# Changing a minibinder against a Pseudomonas DUF4259 protein

The target is a DUF4259 domain-containing protein from Pseudomonas.

Target sequence: MGTWALHAFGNDEAADFLDDLTAKGDLELVTQAVQDAVEQEDYLEAPSAELALAAIEVLCALRGSPSPLFLAQKDLPEWLNAQAGRDAQVSNDTALQAIDRLLGGSSELAELYEESDENDAWRDGVLALRERVAGLAVEPQRRAQAGR

Starting minibinder: SSSEERERRKRVRIVMLEQALEVMREAVEEGDEEAFRILLAYFVRQLVEFMEQGGDPEEVIRFLEELAEVIAARQ

The predicted pose of the binder on its target:
């Protein structure tokens, strides 16, 4: 198990998540990863935070704002096209809550980076993702379909 | 405020340009030509938007210099 980059897809947790997502094609994997990060009791463990960050990048892509991180992942651009406009059943507000939690004081991942000279770069990347989520438009047609 | 939102969007675009360069380097190391082409197109589009929104010319030059280094590494 390892981490080789600061970005959302630069670790084994994210890699395993993407493998499951593309093999199963189940958008509930995105919903579950985000919700688990919001709902984990007391303390957010680093693997859950990393899954949430990967899932939120996928969420942005589903909602029309894929990042270069997403675009660089083998098979993800084709996977996205195959979704044909489908979306995950999770609100932008829930994704923002997950991000705020993993940046906060009871987050294992934030604690690990706080001891590192990479902390500023890591936080800059997460805050940029937060701003992208905050700027996402919610299309009524997509949300109605996903809400089923 | 509107001014704070504009400043945040500028920071986001800088991060996106830096991420694009980072994953372009990874694509070069892996020999992934398709990823490189997609990422290059993305980078150019983002850089043009950065310039249109009043991005710092010194940052534009820096991004172009870094791109040139990535392209040179392919050869």
């Amino acid at each position: 198990m390892g981490t080789w980059a600061l970005h959302a897809f630069g670790n084994d947790e994210a890699a395993d998540f993407l493998d499951d997502l593309t093999a199963k094609g189940d958008l509930e994997l995105v919903t579950q990863a985000v919700q688990d990060a919001v709902e984990q009791e007391d303390y957010l463990e680093a693997p859950s935070a990393e899954l949430a960050l990967a899932a939120i990048e996928v969420l942005c892509a589903l909602r029309g704002s894929p990042s270069p991180l997403f675009l660089a992942q083998k098979d993800l651009p084709e996977w996205l096209n195959a979704q044909a406009g489908r979306d995950a059943q999770v609100s932008n507000d829930t994704a923002l809550q997950a991000i705020d939690r993993l940046l906060g004081g009871s987050s294992e991942l934030a604690e690990l980076y706080e001891e590192s000279d990479e902390n500023d770069a890591w936080r800059d990347g997460v805050l940029a993702l937060r701003e992208r989520v905050a700027g996402l438009a919610v299309e009524p047609q997509r949300r109605a379909q996903a809400g089923r | 405020s509107s001014s704070e939102e504009r400043e945040r969007r500028k920071r986001v675009r800088i991060v996106m340009l830096e991420q694009a360069l980072e994953v372009m380097r990874e694509a070069v190391e892996e020999g992934d030509e398709e990823a490189f082409r997609i990422l290059l197109a993305y980078f150019v589009r983002q850089l043009v938007e950065f310039m249109e929104q009043g991005g710092d010319p010194e940052e534009v030059i820096r991004f172009l210099e870094e791109l040139a280094e990535v392209i040179a590494a392919r050869q």

All structures and binding effects here come from computation, and none is an experimental finding.

## Design 1: V23->Q

V23, on the binder's first helix, rests against target P68, L69 and A72. V23->Q is predicted to be very harmful, and the model cannot place the binder reliably. A polar amide is probably a poor match for this nonpolar patch.

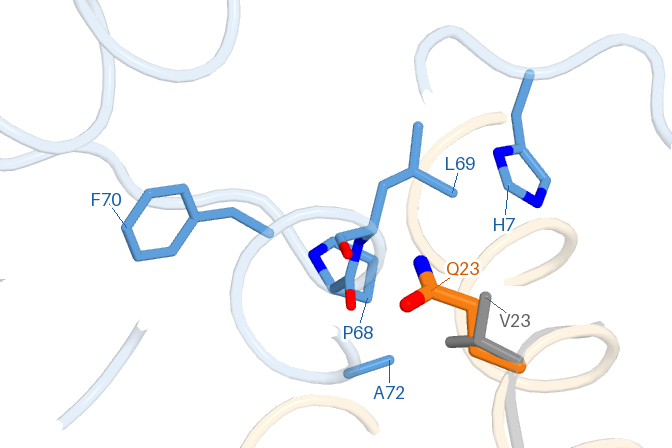
V23->Q overlaid on the parent pose near target P68, L69 and A72, with the old side chain gray, the new one orange and target residues blue. Only one of the repeated predictions is pictured each time, with dashes for its possible hydrogen bonds; the text goes by what most predictions agree on, which may be fewer bonds.

## Design 2: V23->Y, Y42->L

V23->Y alters the same site, while Y42->L replaces a second-helix ring that touches target P68 and L71. The result is a far poorer predicted binder with no dependable pose. Crowding at position 23 or lost ring contact at 42 could be responsible.

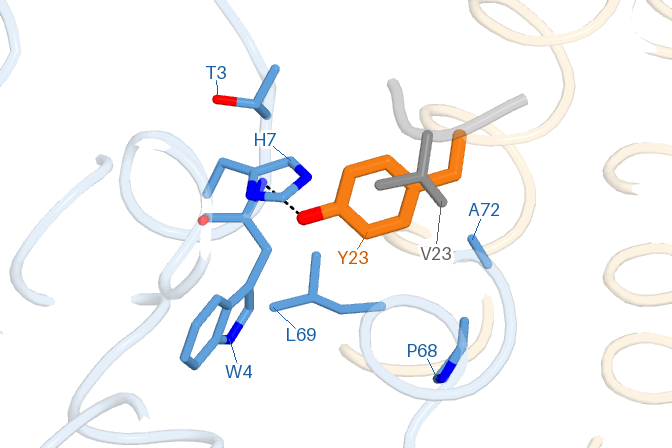
V23->Y near target P68, L69 and A72.

## Design 3: V12->E

Binder V12, on the first helix, lies against target A128 and E131. With V12->E, the design is much less likely to bind, by the model, and its placement is uncertain. The new carboxylate may be repelled by target E131.

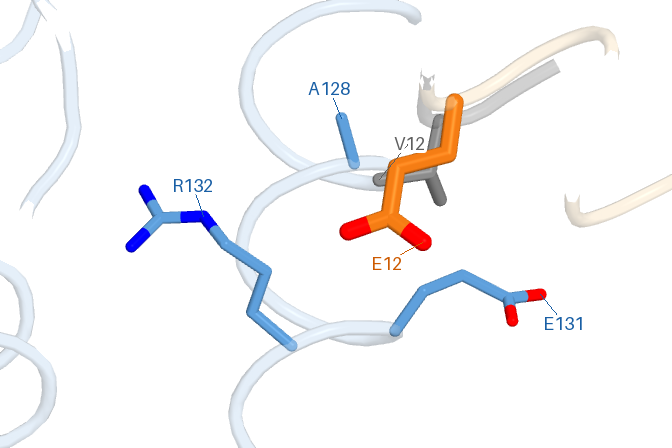
V12->E beside target A128, E131 and R132.

## Design 4: E26->R

Binder E26, farther along the first helix, only grazes target A5 and H7. E26->R is predicted to be tolerated, with no clear gain. The arginine reaches target W4, and binder Q19 adds contact with target P68 and a hydrogen bond to the L69 backbone. New contacts evidently need not bring an improvement, and the starting design remains the parent sequence.

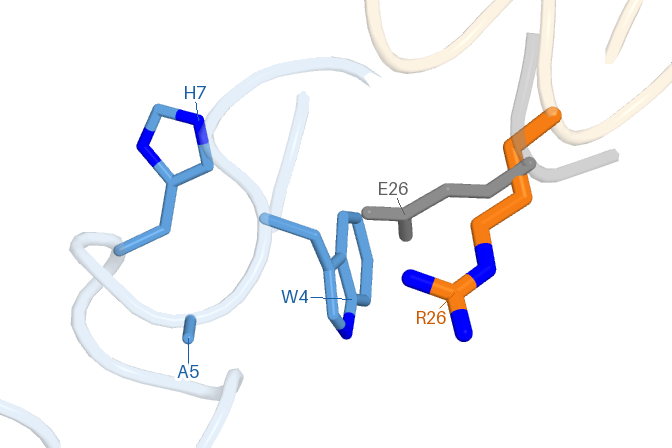
E26->R near target W4, A5 and H7.

## Design 5: L39->R

From the second helix, binder L39 covers target P68 and A72. L39->R is expected to reduce affinity sharply. The arginine keeps only the A72 contact, although binder Q19 now meets target P68. The likely cost is putting a charge where leucine supplies a snug nonpolar surface.

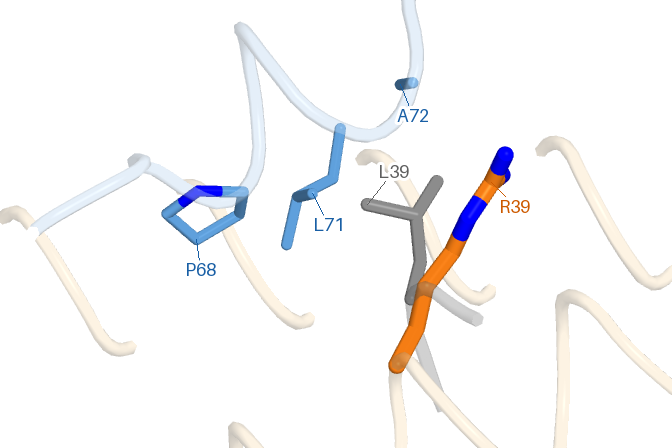
L39->R facing target P68, L71 and A72.

## Design 6: A35->G

Binder A35, also on the second helix, just brushes target A72. A35->G is predicted to be harmless but no better, so it is not kept. Glycine makes no lasting target contact, while binder L39 picks up target L71. The alanine's methyl group seems to contribute little.

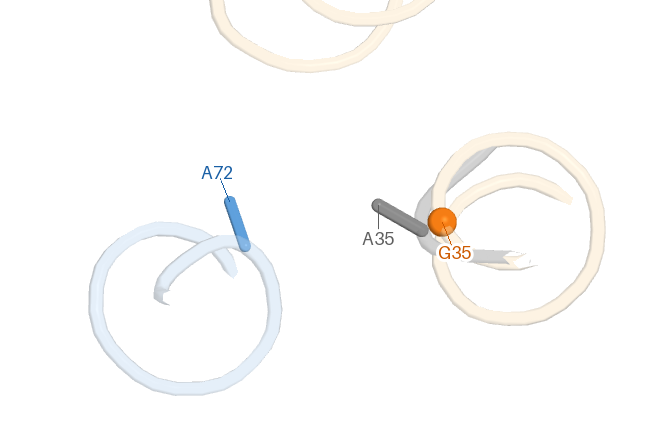
A35->G near target A72.

## Design 7: M16->F, Q19->H, E26->Y

All three changes put rings on the first helix. Binder M16 touches target S67, P68 and R132, Q19 touches target L69, and E26 skims target A5 and H7. The combination is predicted to be severely damaging and yields no trustworthy pose. Rigid rings may fit worse than flexible chains here, but no single change can be blamed.

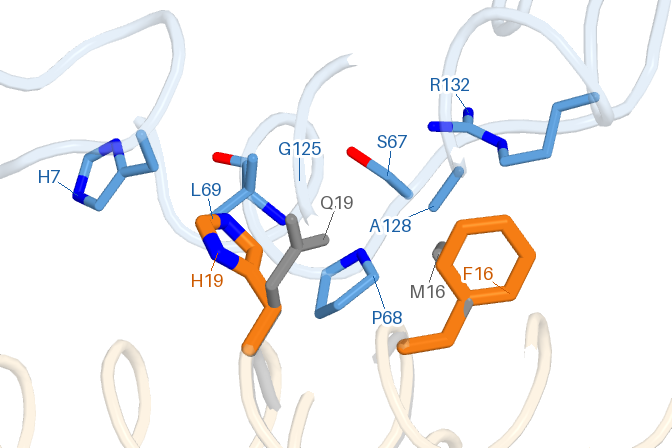
M16->F and Q19->H overlaid on the parent pose near target S67, P68, L69 and R132.

## Design 8: R8->Q, E22->L, V23->L

On the first helix, binder R8 forms a salt bridge with target E131, E22 lightly contacts target A5 and H7, and V23 sits against target P68, L69 and A72. With all three replaced, the design is a much poorer predicted binder and lacks a settled pose. Losing the charge pair and enlarging position 23 are both plausible causes.

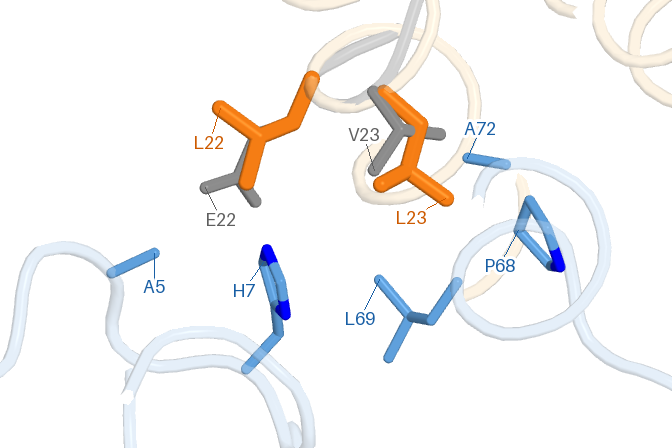
V23->L and E22->L overlaid on the parent pose near target A5, H7, P68, L69 and A72.

## Design 9: Q19->L, Y42->L

Binder Q19 meets target L69, and Y42 meets target P68 and L71. Turning both into leucine is predicted to be very harmful. Yet binder L19 keeps its partner and adds target H7, and L42 keeps both of its partners. The contacts do not explain the loss.

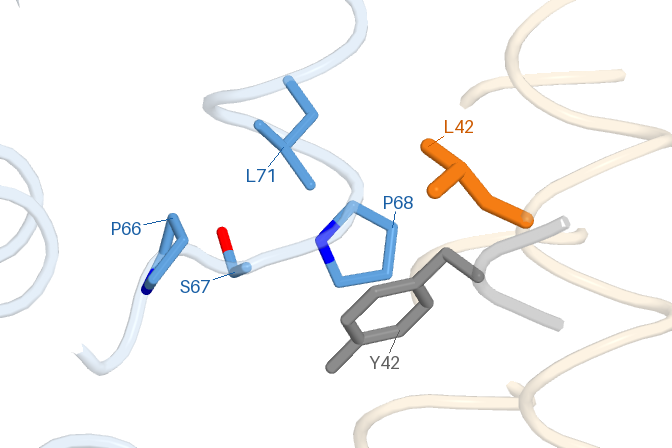
Y42->L beside target P66, S67, P68 and L71.

## Design 10: R11->K

Binder R11, on the first helix, has no persistent contact with the target. R11->K is expected to enhance affinity, and this design becomes the parent sequence. The lysine forms a salt bridge with target D124. Both side chains are positive, so the gain probably comes from how lysine's length and compact tip position the charge.

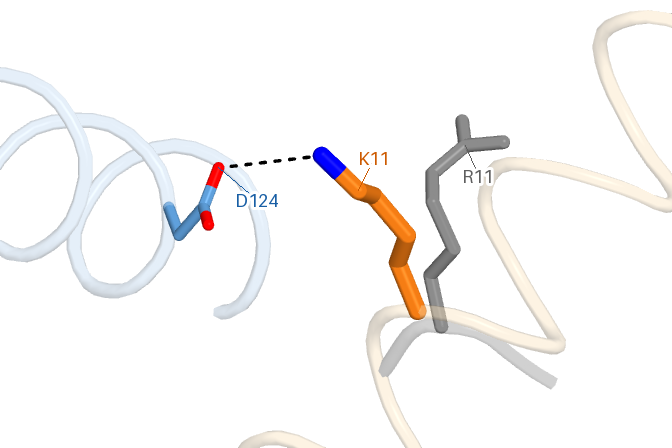
R11->K next to target D124.

## Design 11: V23->F, E26->D, L39->F

In the parent sequence, binder V23 and L39 share target P68 and A72, V23 also touches target L69, and E26 hydrogen-bonds to target H7. After the three changes, binding is far less likely, by the model, and no reliable pose emerges. Two phenylalanines may overfill the shared patch, and the shorter aspartate may miss the histidine.

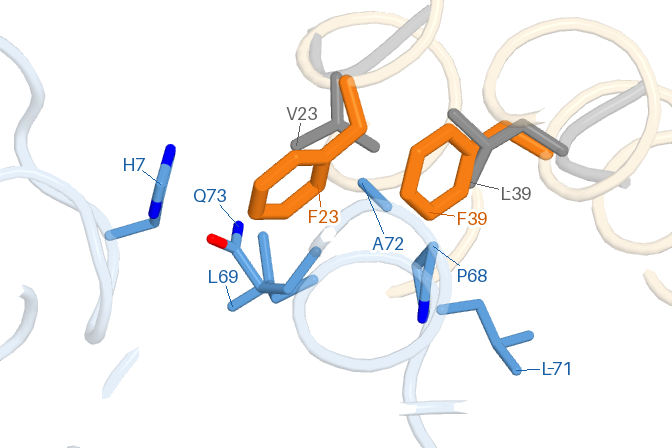
V23->F and L39->F overlaid on the parent pose near target P68, L69, L71 and A72.

## Design 12: V23->I

V23->I adds one carbon to the binder side chain facing target P68, L69 and A72. This is predicted to be harmful, though less so than V23->Q was.

Isoleucine keeps all three contacts, but the binder's K11 loses its bridge to target D124, and its V12 and V15 leave target A128. New contacts from binder V12 to target R132 and binder Q19 to target P68 apparently do not compensate. A little extra bulk may shift the whole helix.

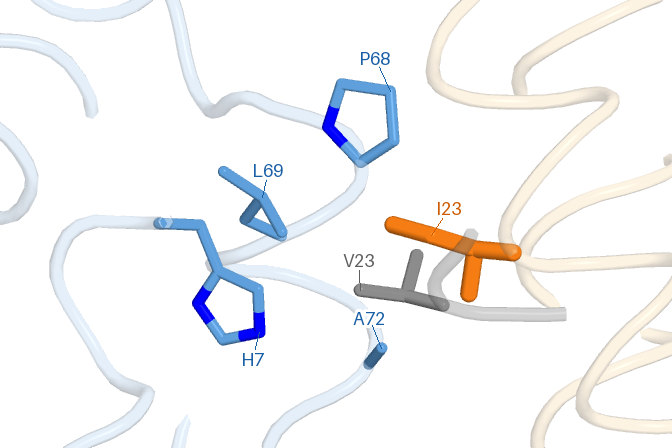
V23->I against target P68, L69 and A72.

## Design 13: M16->E, V23->L

Binder M16 spans target S67, P68 and R132, while V23 covers target P68, L69 and A72. Changing both is expected to reduce affinity greatly.

Binder E16 forms a salt bridge with target R132, Y42 hydrogen-bonds to the same arginine, and Q19 reaches target P68. However, binder L23 misses target L69, V15 loses target A128, and A20 loses target P68. As with isoleucine, the larger residue at 23 may unseat the helix.

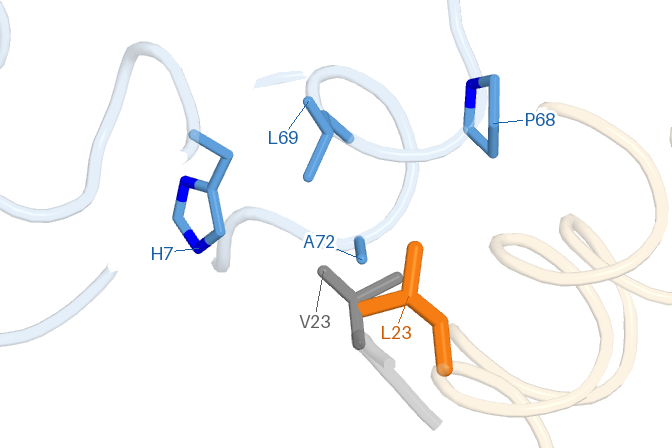
V23->L near target H7, P68, L69 and A72.

## Design 14: V12->A, M16->E

V12->A trims the binder residue facing target A128 and E131, and M16->E again replaces the methionine touching target S67, P68 and R132. The pair is predicted to be advantageous and becomes the parent sequence.

Alanine retains both contacts. Binder E16 bridges to target R132, which also gains a hydrogen bond from binder Y42, while binder V23 loses target L69. The charge pair may help, and alanine may allow a closer approach, but neither change is tested alone. The result adds to the suspicion on V23->L in design 13.

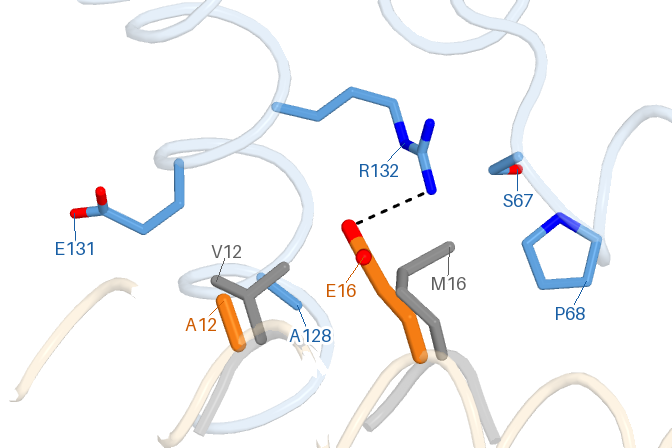
M16->E and V12->A near target P68, A128, E131 and R132.

## Design 15: R8->Q, R9->K, L39->A

Binder R8 pairs with target E131, which R9 only skims, and binder L39 now touches target P68, L71 and A72. Together the changes are predicted to be highly damaging.

Binder Q8 meets target L127 instead of E131, and K9 stays marginal. Binder A39 makes no steady contact, and Y42 loses target L71. Giving up both a salt bridge and a nonpolar anchor probably explains the drop, in unknown proportions.

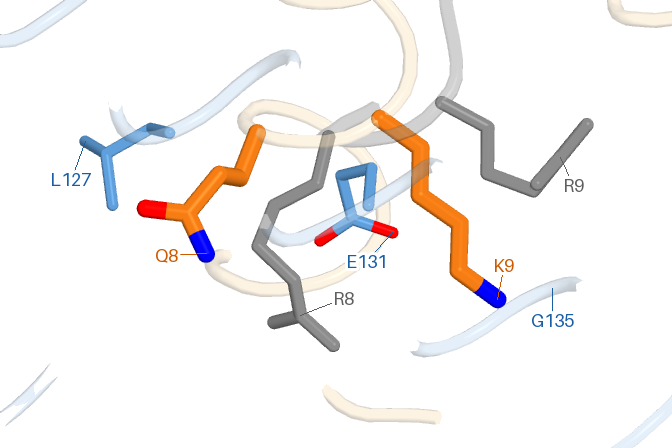
R8->Q and R9->K near target L127, E131 and G135.

## Design 16: A20->T, Y42->K

Binder A20, on the first helix, touches target P68. Y42 lies against target P68 and L71 and hydrogen-bonds to target R132. The double change gives a far poorer predicted binder.

Both new residues keep the nonpolar contacts, but the hydrogen bond disappears and binder V23 loses target P68. Threonine may crowd the proline, and lysine may be unwelcome near the positive arginine.

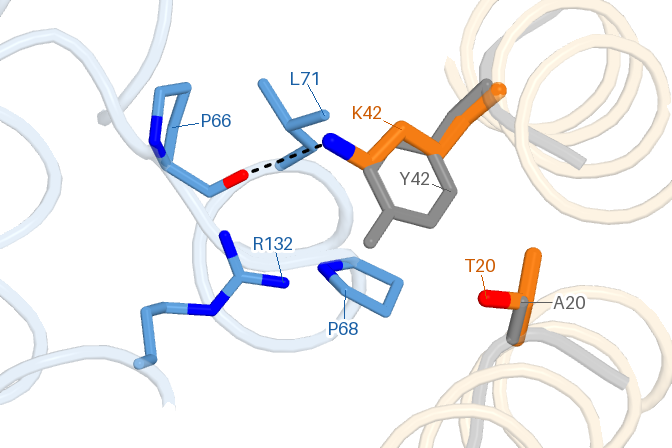
Y42->K and A20->T around target P68, L71 and R132.

## Design 17: I38->L, Y42->F, V60->A

On the second helix, binder I38 touches target L71, and Y42 contacts target P68, L71 and R132. Binder V60, on the third helix, has no regular target contact. The three changes are predicted to be helpful and are kept.

Binder L38 reaches target P77 instead of L71, while A60 stays off the interface. Binder F42 lies against target S67, P68, L71 and R132 without the hydrogen bond, suggesting that the ring matters more than the hydroxyl. The credit cannot be divided among the changes.

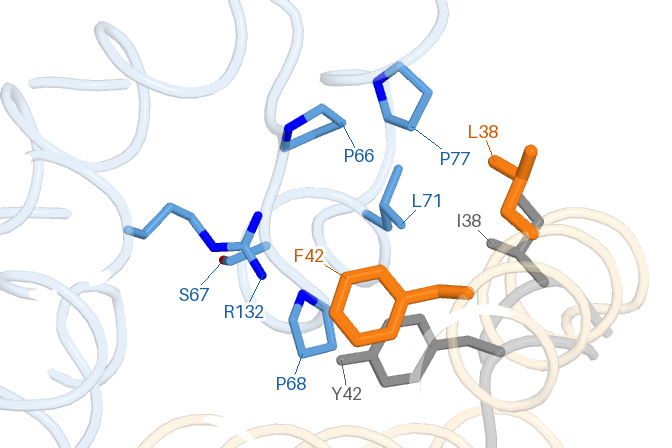
Y42->F and I38->L near target S67, P68, L71, P77 and R132.

## What this target wants from a binder

Design 17 is the best overall, a far better predicted binder than the start, with a confidently modelled interface. It carries R11->K, V12->A, M16->E, I38->L, Y42->F and V60->A.

Final sequence: SSSEERERRKKARIVELEQALEVMREAVEEGDEEAFRLLLAFFVRQLVEFMEQGGDPEEAIRFLEELAEVIAARQ

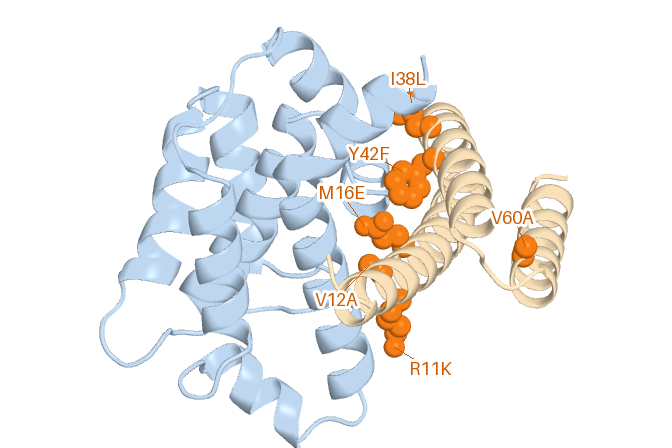
The final complex, with the target pale blue, the binder pale orange and side chains that differ from the start as orange spheres.

The predictions favor close nonpolar packing around target P68, L71 and A72, extending to P77. The binder supplies this with alanine at 20, valine at 23, leucines at 38 and 39, and an aromatic ring at 42, while its Q19 covers target L69. Position 23 looks especially tight, since every design replacing the valine fares worse in the model, even with isoleucine alone.

Along the target helix running from D124 to R132, the predictions favor complementary charges: binder R8 for target E131, binder K11 for target D124, and binder E16 for target R132. Compact binder residues A12 and V15 fit over target A128.

The model disfavors larger or polar side chains at binder position 23, glutamate at 12 and arginine at 39. Removing R8 or the ring at 42 also looks risky, though that evidence comes only from combined changes. Binder positions 26 and 35 each tolerate a substitution, with no predicted benefit.